Designing a minibinder against a DnaB-like helicase N-terminal domain

The target is a DnaB-like helicase N-terminal domain-containing protein from Escherichia, and the sequence used may represent only one domain of it. The site is largely helical, combining helices in the first half of the chain with a segment near the C-terminus. Each outcome reflects how a structure predictor sees the interface, so structures and outcomes alike are computed rather than measured.

Target sequence: MAEVSVLCAYEAEQAVLGGLMLENERWDEVVLILNPDDFYVAPHRAIFRAMSELAVNGQPLDLITLSEHLEHQGRLDVLGGFAYLAELSKNTPSAANIMAYAGIVVEKSVLRQLQATGNTLIADVAAPNATSRDVLDTAERRLFVLAQNRTLRERTEASLSSALDTVLQQLESVL

Starting minibinder, 69 residues: SLTSEERKEIIIEIMEALRENYLEAMEELQEELDSSDDDDDKDAIEDTMFDLTFNYSRAMVILKRKANQ

Predicted complex (target, then binder):
């Protein structure tokens, strides 16, 4: 059961990246919920970073453009080369479910962060001179940070939209 | 009050200003990167440039959607 979830997360990462190569405009949806660090597979993180660089410059995210960009940076070979990028493109027949797969990637990322926090808690409990007060205080801080990061991620659009609305309302009251 | 078109034009002007600020910041960071002798400083500058680019990409998507509301 846990191994099936891990396999789905790996395939979900591939489906997101392959879907972006097929339908570049889906970048505008995916970038709102995914950070590069949400990808478990290191080559996938690098590919997503490269896609953000291309998108900012108004360039397409297709196989050729992406491979040339990574080659210029000297990073294509370590990611699995042109062959791996071609595999991502071929193995993703449609971008229709891209946001569902992006959601799975995010969920697995949060679960990995929770697991890391739990492992640190176990180590802190076992440390020499550990006290329940210090260990508990540290654990609460770590969980608070993780929860804040998830909340900020989900609220990024709302925060910018709210700040913009405030500015526009201020302009209306002056005019 | 502001019309829908007036709000859209203001948002577009904000996007244009953000783009100019982004390009200026990236140029300054590139100059720092080019003049750095330390591999750790170079890595930190590159990380900053990447974070700026990603955050800019996301902000522009949000502003574009708000402009088309």
């Amino acid at each position: 059961m846990a191994e099936v979830s891990v396999l789905c997360a790996y395939e979900a990462e591939q489906a997101v990246l392959g879907g972006l190569m097929l339908e570049n405009e889906r970048w505008d949806e995916v970038v709102l919920i995914l950070n590069p660090d949400d990808f478990y597979v290191a080559p996938h993180r690098a590919i997503f970073r490269a896609m953000s660089e291309l998108a900012v410059n108004g360039q397409p995210l297709d196989l050729i453009t992406l491979s040339e960009h990574l080659e210029h940076q000297g990073r294509l070979d370590v990611l699995g080369g042109f062959a791996y990028l071609a595999e991502l493109s071929k193995n993703t027949p449609s971008a229709a479910n891209i946001m569902a797969y992006a959601g799975i990637v995010v969920e697995k990322s949060v679960l990995r962060q929770l697991q890391a926090t739990g492992n640190t808690l176990i180590a802190d409990v076992a440390a020499p001179n550990a006290t329940s007060r210090d260990v508990l205080d540290t654990a609460e801080r770590r969980l608070f940070v993780l929860a804040q990061n998830r909340t900020l991620r989900e609220r990024t659009e709302a925060s910018l939209s709210s700040a913009l609305d405030t500015v526009l309302q201020q302009l209306e009251s002056v005019l | 009050s502001l019309t829908s078109e007036e709000r859209k034009e203001i948002i577009i002007e904000i996007m244009e200003a953000l783009r100019e600020n982004y390009l200026e910041a990236m140029e300054e960071l590139q100059e720092e990167l080019d003049s750095s002798d330390d591999d750790d400083d170079k890595d930190a500058i590159e990380d900053t440039m990447f974070d700026l680019t990603f955050n800019y990409s996301r902000a522009m998507v949000i502003l574009k959607r708000k402009a088309n509301q």

At the start, the binder's second helix supplies most of the contacts, while its first helix mainly meets the target's C-terminal segment. Each mutant is made from, and compared with, the best design so far, called the template. All mutations are in the binder.

1. Predicted binding after I10->L + V61->R + I62->N + K66->Y is far worse than that of the template. In the template, first-helix I10 lies against target L168 and L171. On the second helix, V61 rests on target D28, V31 and L32, I62 on L32, E157 and L160, and K66 touches L164 and forms a salt bridge with D165. The mutant cannot be placed with confidence. Polar groups on a mostly nonpolar surface are a plausible cause, but no single mutation can be blamed.

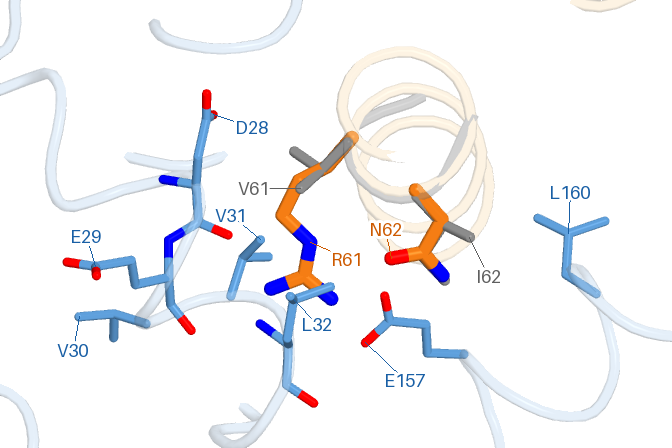
I62->N and V61->R laid onto the template's pose near target D28, V31, L32, E157 and L160, with old side chains gray, new ones orange and target residues blue. Dashes in these pictures mark polar contacts in a single prediction; the discussion ignores those that don't recur across predictions.

2. The model suggests that V61->R alone leaves affinity for the target much lower than before. The valine's fit against target D28, V31 and L32 gives way to an uncertain binding mode. Arginine might in principle pair with D28, but it is probably too long and polar for this spot. This mutation is enough to produce a loss like that of the first mutant.

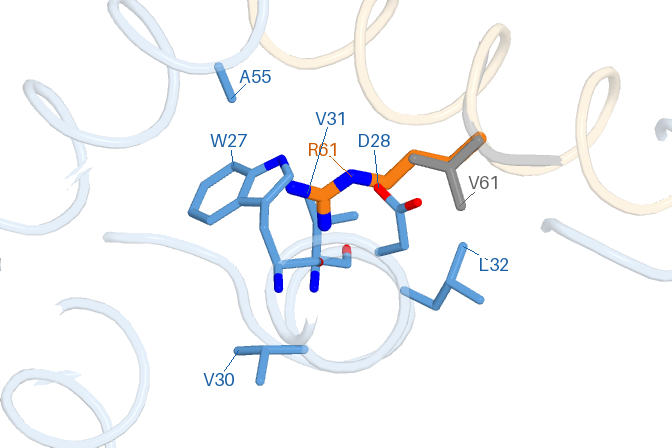
V61->R laid onto the template's pose near target W27, D28, V31 and L32.

3. What is modeled in this case is L2->M + R58->M + V61->F + R65->H, and it appears to impair binding severely. In the template, L2 in the N-terminal loop touches target E172. R58 hydrogen-bonds to target N35 and the backbone of V31 and L34, while R65 lies on L32 and pairs with E157. No reliable pose emerges for the mutant. Phenylalanine may crowd the space that V61 occupies, although removing the arginines could matter as much.

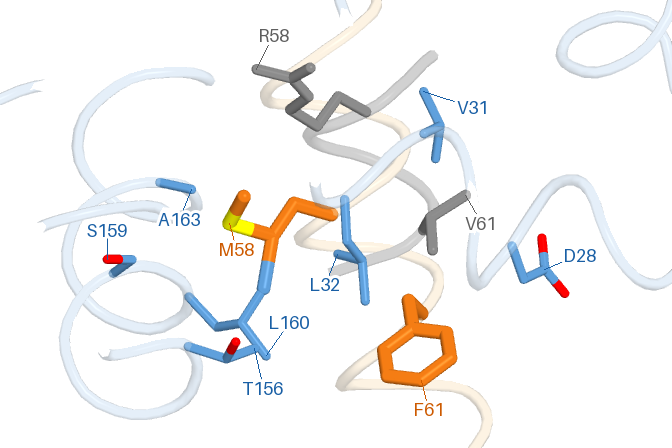
R58->M and V61->F near target D28, V31, L32, L160 and A163.

4. Binding after S57->A is predicted to be better than that of the template. The serine, on the second helix, hydrogen-bonds to target W27, whereas the alanine only grazes W27, S52 and V56. The new contacts alone hardly explain the gain. Alanine favors helices and is easier to remove from water than serine, which may outweigh the lost bond. This mutant becomes the template.

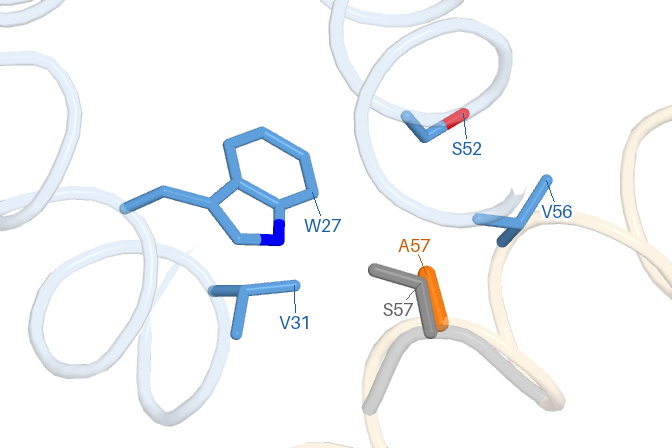
S57->A near target W27, V31, S52 and V56.

5. According to the model, L2->M + L23->N + R58->Y + I62->V leaves affinity higher than before. Y58 trades the arginine's hydrogen bonds for packing against target V31, L32 and A163, and V62 keeps L160 while giving up L32 and E157. M2 loses target E172, and position 23 has no lasting contact in either form. The binder also shifts: R7 and I10 leave the target's C-terminal helix, while L18, N21 and E24 reach target V167, L171 and L175, respectively. An aromatic ring spanning both parts of the site may help, but the credit belongs to the set, and all four mutations are carried forward.

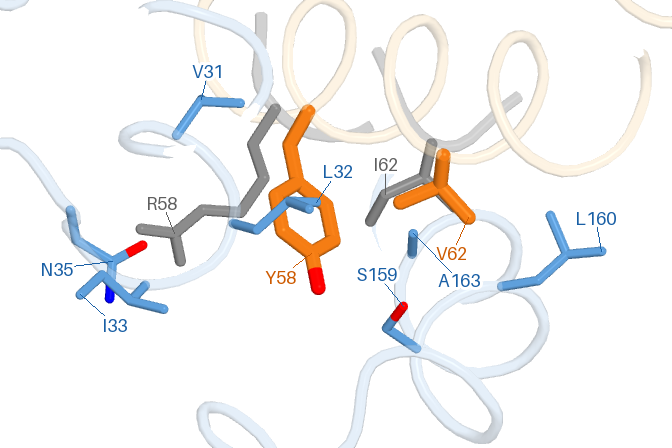
R58->Y and I62->V near target V31, L32, N35, L160 and A163.

6. When F54->Q is modeled, it appears to weaken binding greatly. F54, on the second helix, nestles among target V31, N35, P36 and F48, and with glutamine the position of the binder becomes uncertain. A polar amide is probably a poor substitute for a broad ring in this largely hydrophobic pocket.

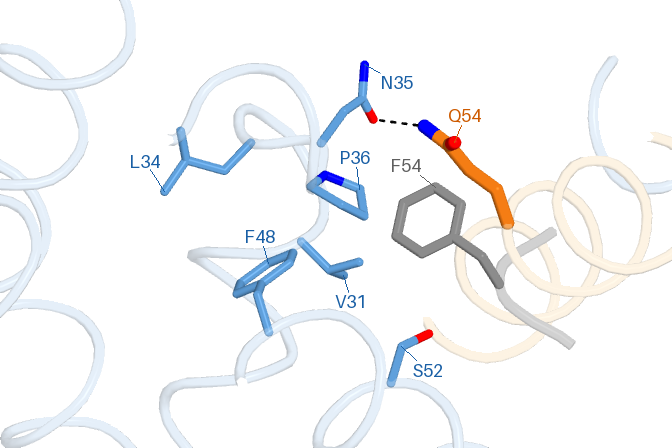
F54->Q near target V31, N35, P36 and F48.

7. Computed binding after M60->L is better than that of the template. The second-helix methionine has no persistent contact with the target, but the leucine settles against target V56. Binder T53 also gains target S52, while L18 loses V167. The branched, less flexible leucine probably covers the valine more effectively, and it is kept in the new template.

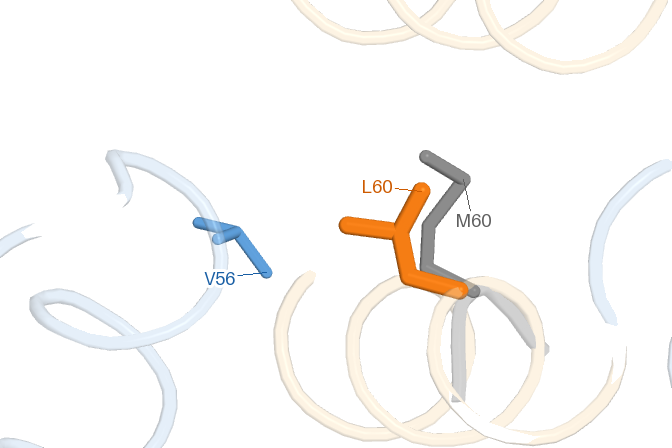
M60->L beside target V56.

8. The model suggests that L52->E lowers affinity for the target. L52, on the second helix, lies against target Q170 and L171, and the glutamate holds neither. The binder moves, with N21, E24 and A25 losing target L171, L175 and V174, while M2 and R7 regain contact with the target. A carboxylate presumably cannot supply the nonpolar contact that steadies the template's arrangement.

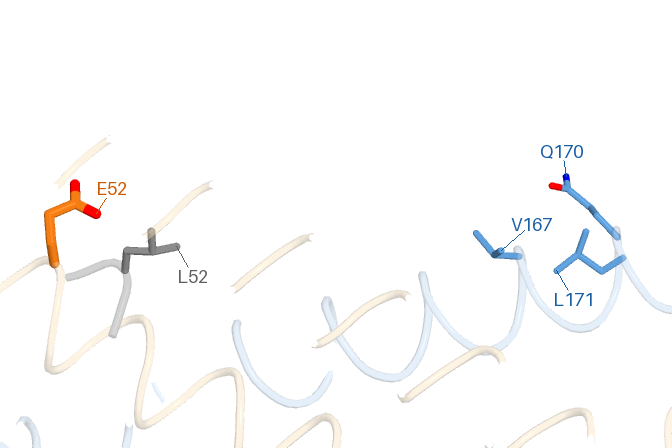
L52->E near target V167, Q170 and L171.

9. What is modeled here is L52->I, and it appears to leave binding essentially unaffected. The isoleucine keeps target Q170 but not L171. Binder N21 also loses L171, while N55 gains target V167. Together with the glutamate result, this suggests that nonpolar character matters more than exact shape at position 52. The template retains leucine.

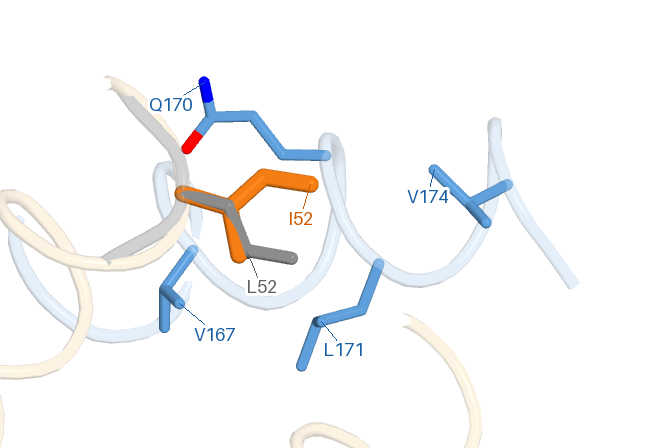
L52->I near target V167, Q170, L171 and V174.

10. Binding after V61->K is expected to be far worse than that of the template. The valine still sits on target D28, V31 and L32, and the lysine mutant has no dependable pose. As with arginine, the nearby aspartate does not rescue a positive side chain. Every mutant that replaces V61 with something larger fares badly, which suggests a tight space.

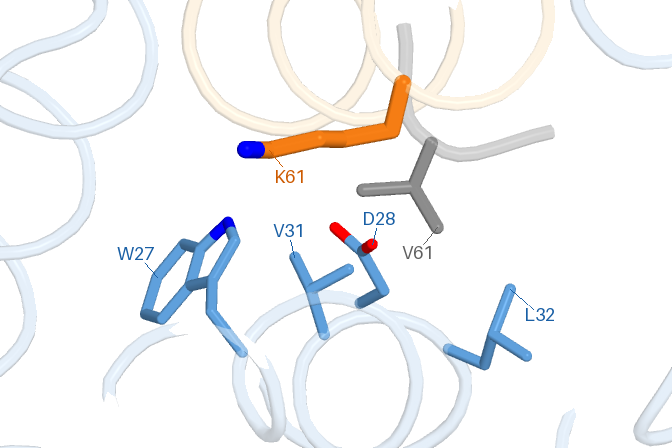
V61->K near target W27, D28, V31 and L32.

11. In the model, F54->I leaves affinity much lower than before. The isoleucine keeps target P36 but loses V31, N35 and F48. The loss spreads along the helix, as Y58 parts from target V31 and V62 from A163. Since glutamine and isoleucine both do poorly, hydrophobicity alone seems insufficient, and the pocket probably needs the reach and flat face of the ring.

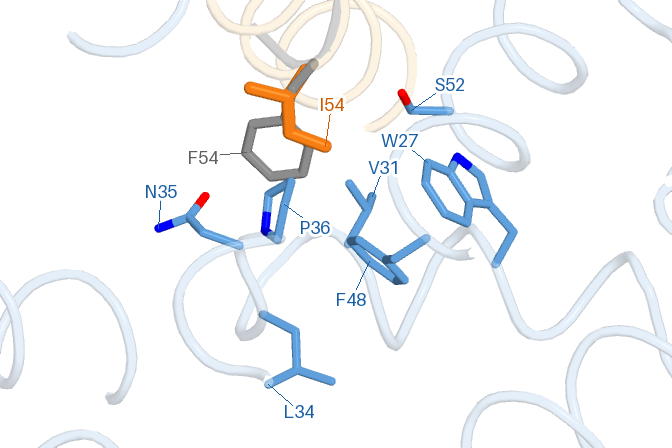
F54->I near target V31, N35, P36 and F48.

12. Modeling F50->D indicates little or no effect on binding. F50, on the second helix, rests against target R49 and R75. The aspartate loses R75 but still touches R49, now with a backbone hydrogen bond, and binder D51 gains a salt bridge to that arginine. D50 also lies close to the like charge of target E53. These gains and costs may cancel, and the template is unchanged.

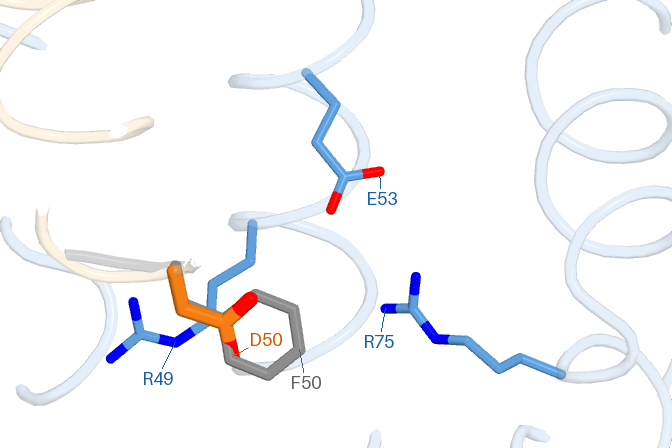
F50->D near target R49, E53 and R75.

13. Predicted binding after F50->Y is on par with that of the template. The tyrosine preserves the packing against target R49 and forms a hydrogen bond with R75, which the phenylalanine simply touches. Water probably competes for such a bond. Position 50 thus appears permissive, and phenylalanine stays.

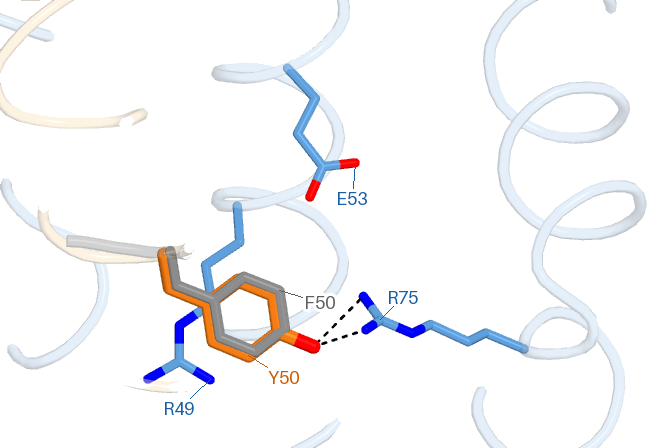
F50->Y near target R49, E53 and R75.

14. The model suggests that E24->Q leaves affinity about where it was. Both side chains extend from the first helix to touch target L175. The contact likely depends on their similar length and shape rather than on charge, and the mutation is not adopted.

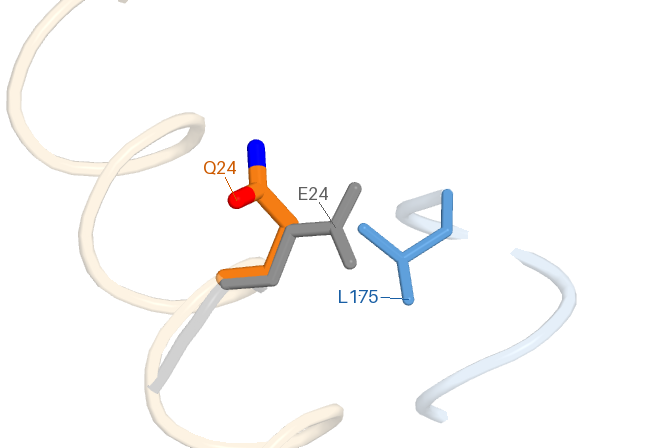
E24->Q beside target L175.

15. The mutation modeled in this case is L60->D, and it appears to impair binding. The aspartate loses the leucine's contact with target V56 and the binder shifts. K66 gains target L164, but N21, E24 and A25 come away from L171, L175 and V174, as they do with L52->E. A short, charged side chain that favors helices poorly seems ill suited to covering a valine.

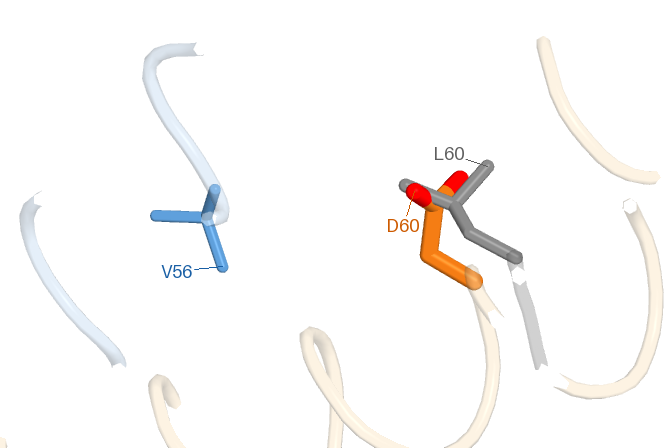
L60->D beside target V56.

16. Computed binding after Y58->M is worse than that of the template. The tyrosine lies firmly against target V31, L32 and A163, which the methionine only brushes. Binder Y22, T53 and V62 also lose target V56, S52 and A163, respectively. A slender, flexible chain probably fills this space less well than the ring. This supports tyrosine over methionine, though it does not isolate the earlier exchange of arginine for tyrosine.

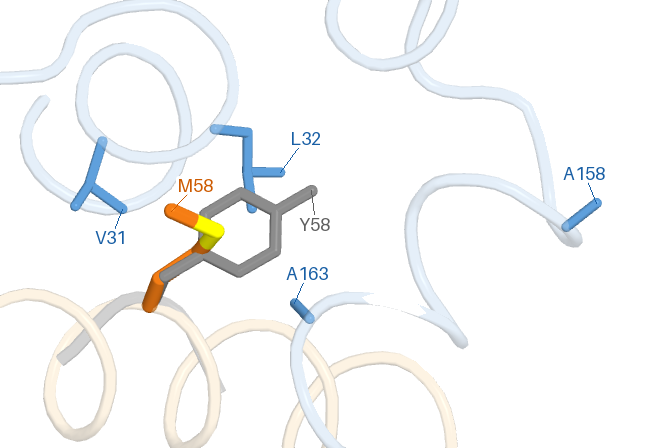
Y58->M near target V31, L32, A158 and A163.

The best design overall is mutant 7, which carries L2->M + L23->N + S57->A + R58->Y + M60->L + I62->V. It is predicted to bind far better than the starting design, and its interface is modeled with confidence.

Final sequence: SMTSEERKEIIIEIMEALRENYNEAMEELQEELDSSDDDDDKDAIEDTMFDLTFNYAYALVVLKRKANQ

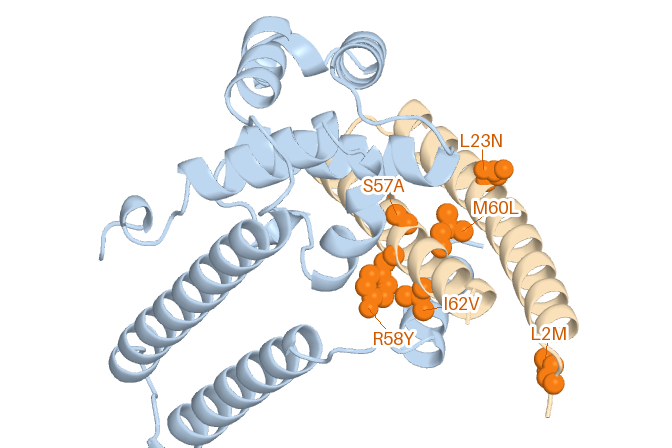
The whole final complex, with the target pale blue, the binder pale orange and the side chains that differ from the start as orange spheres.

For this target, the predictions favor a closely fitted, mostly nonpolar face on the binder's second helix. They are most sensitive to F54, an aromatic ring in the pocket of target V31, N35, P36 and F48, and to V61, a compact side chain against target D28, V31 and L32. They also favor tyrosine at 58 spanning target V31, L32 and A163, alanine at 57, leucine at 60 against target V56, and leucine or isoleucine at 52 beside target Q170. The final model adds a salt bridge from K64 to target D28, packing of V62 on target L160, and first-helix contacts with target L171, V174 and L175, although their separate contributions are unknown. Positions 50 and 24 tolerate the substitutions tried without a predicted gain. The predictions disfavor long, positively charged side chains at 61, acidic ones at 52 or 60, and the replacement of the ring at 54 with glutamine or isoleucine, or of that at 58 with methionine.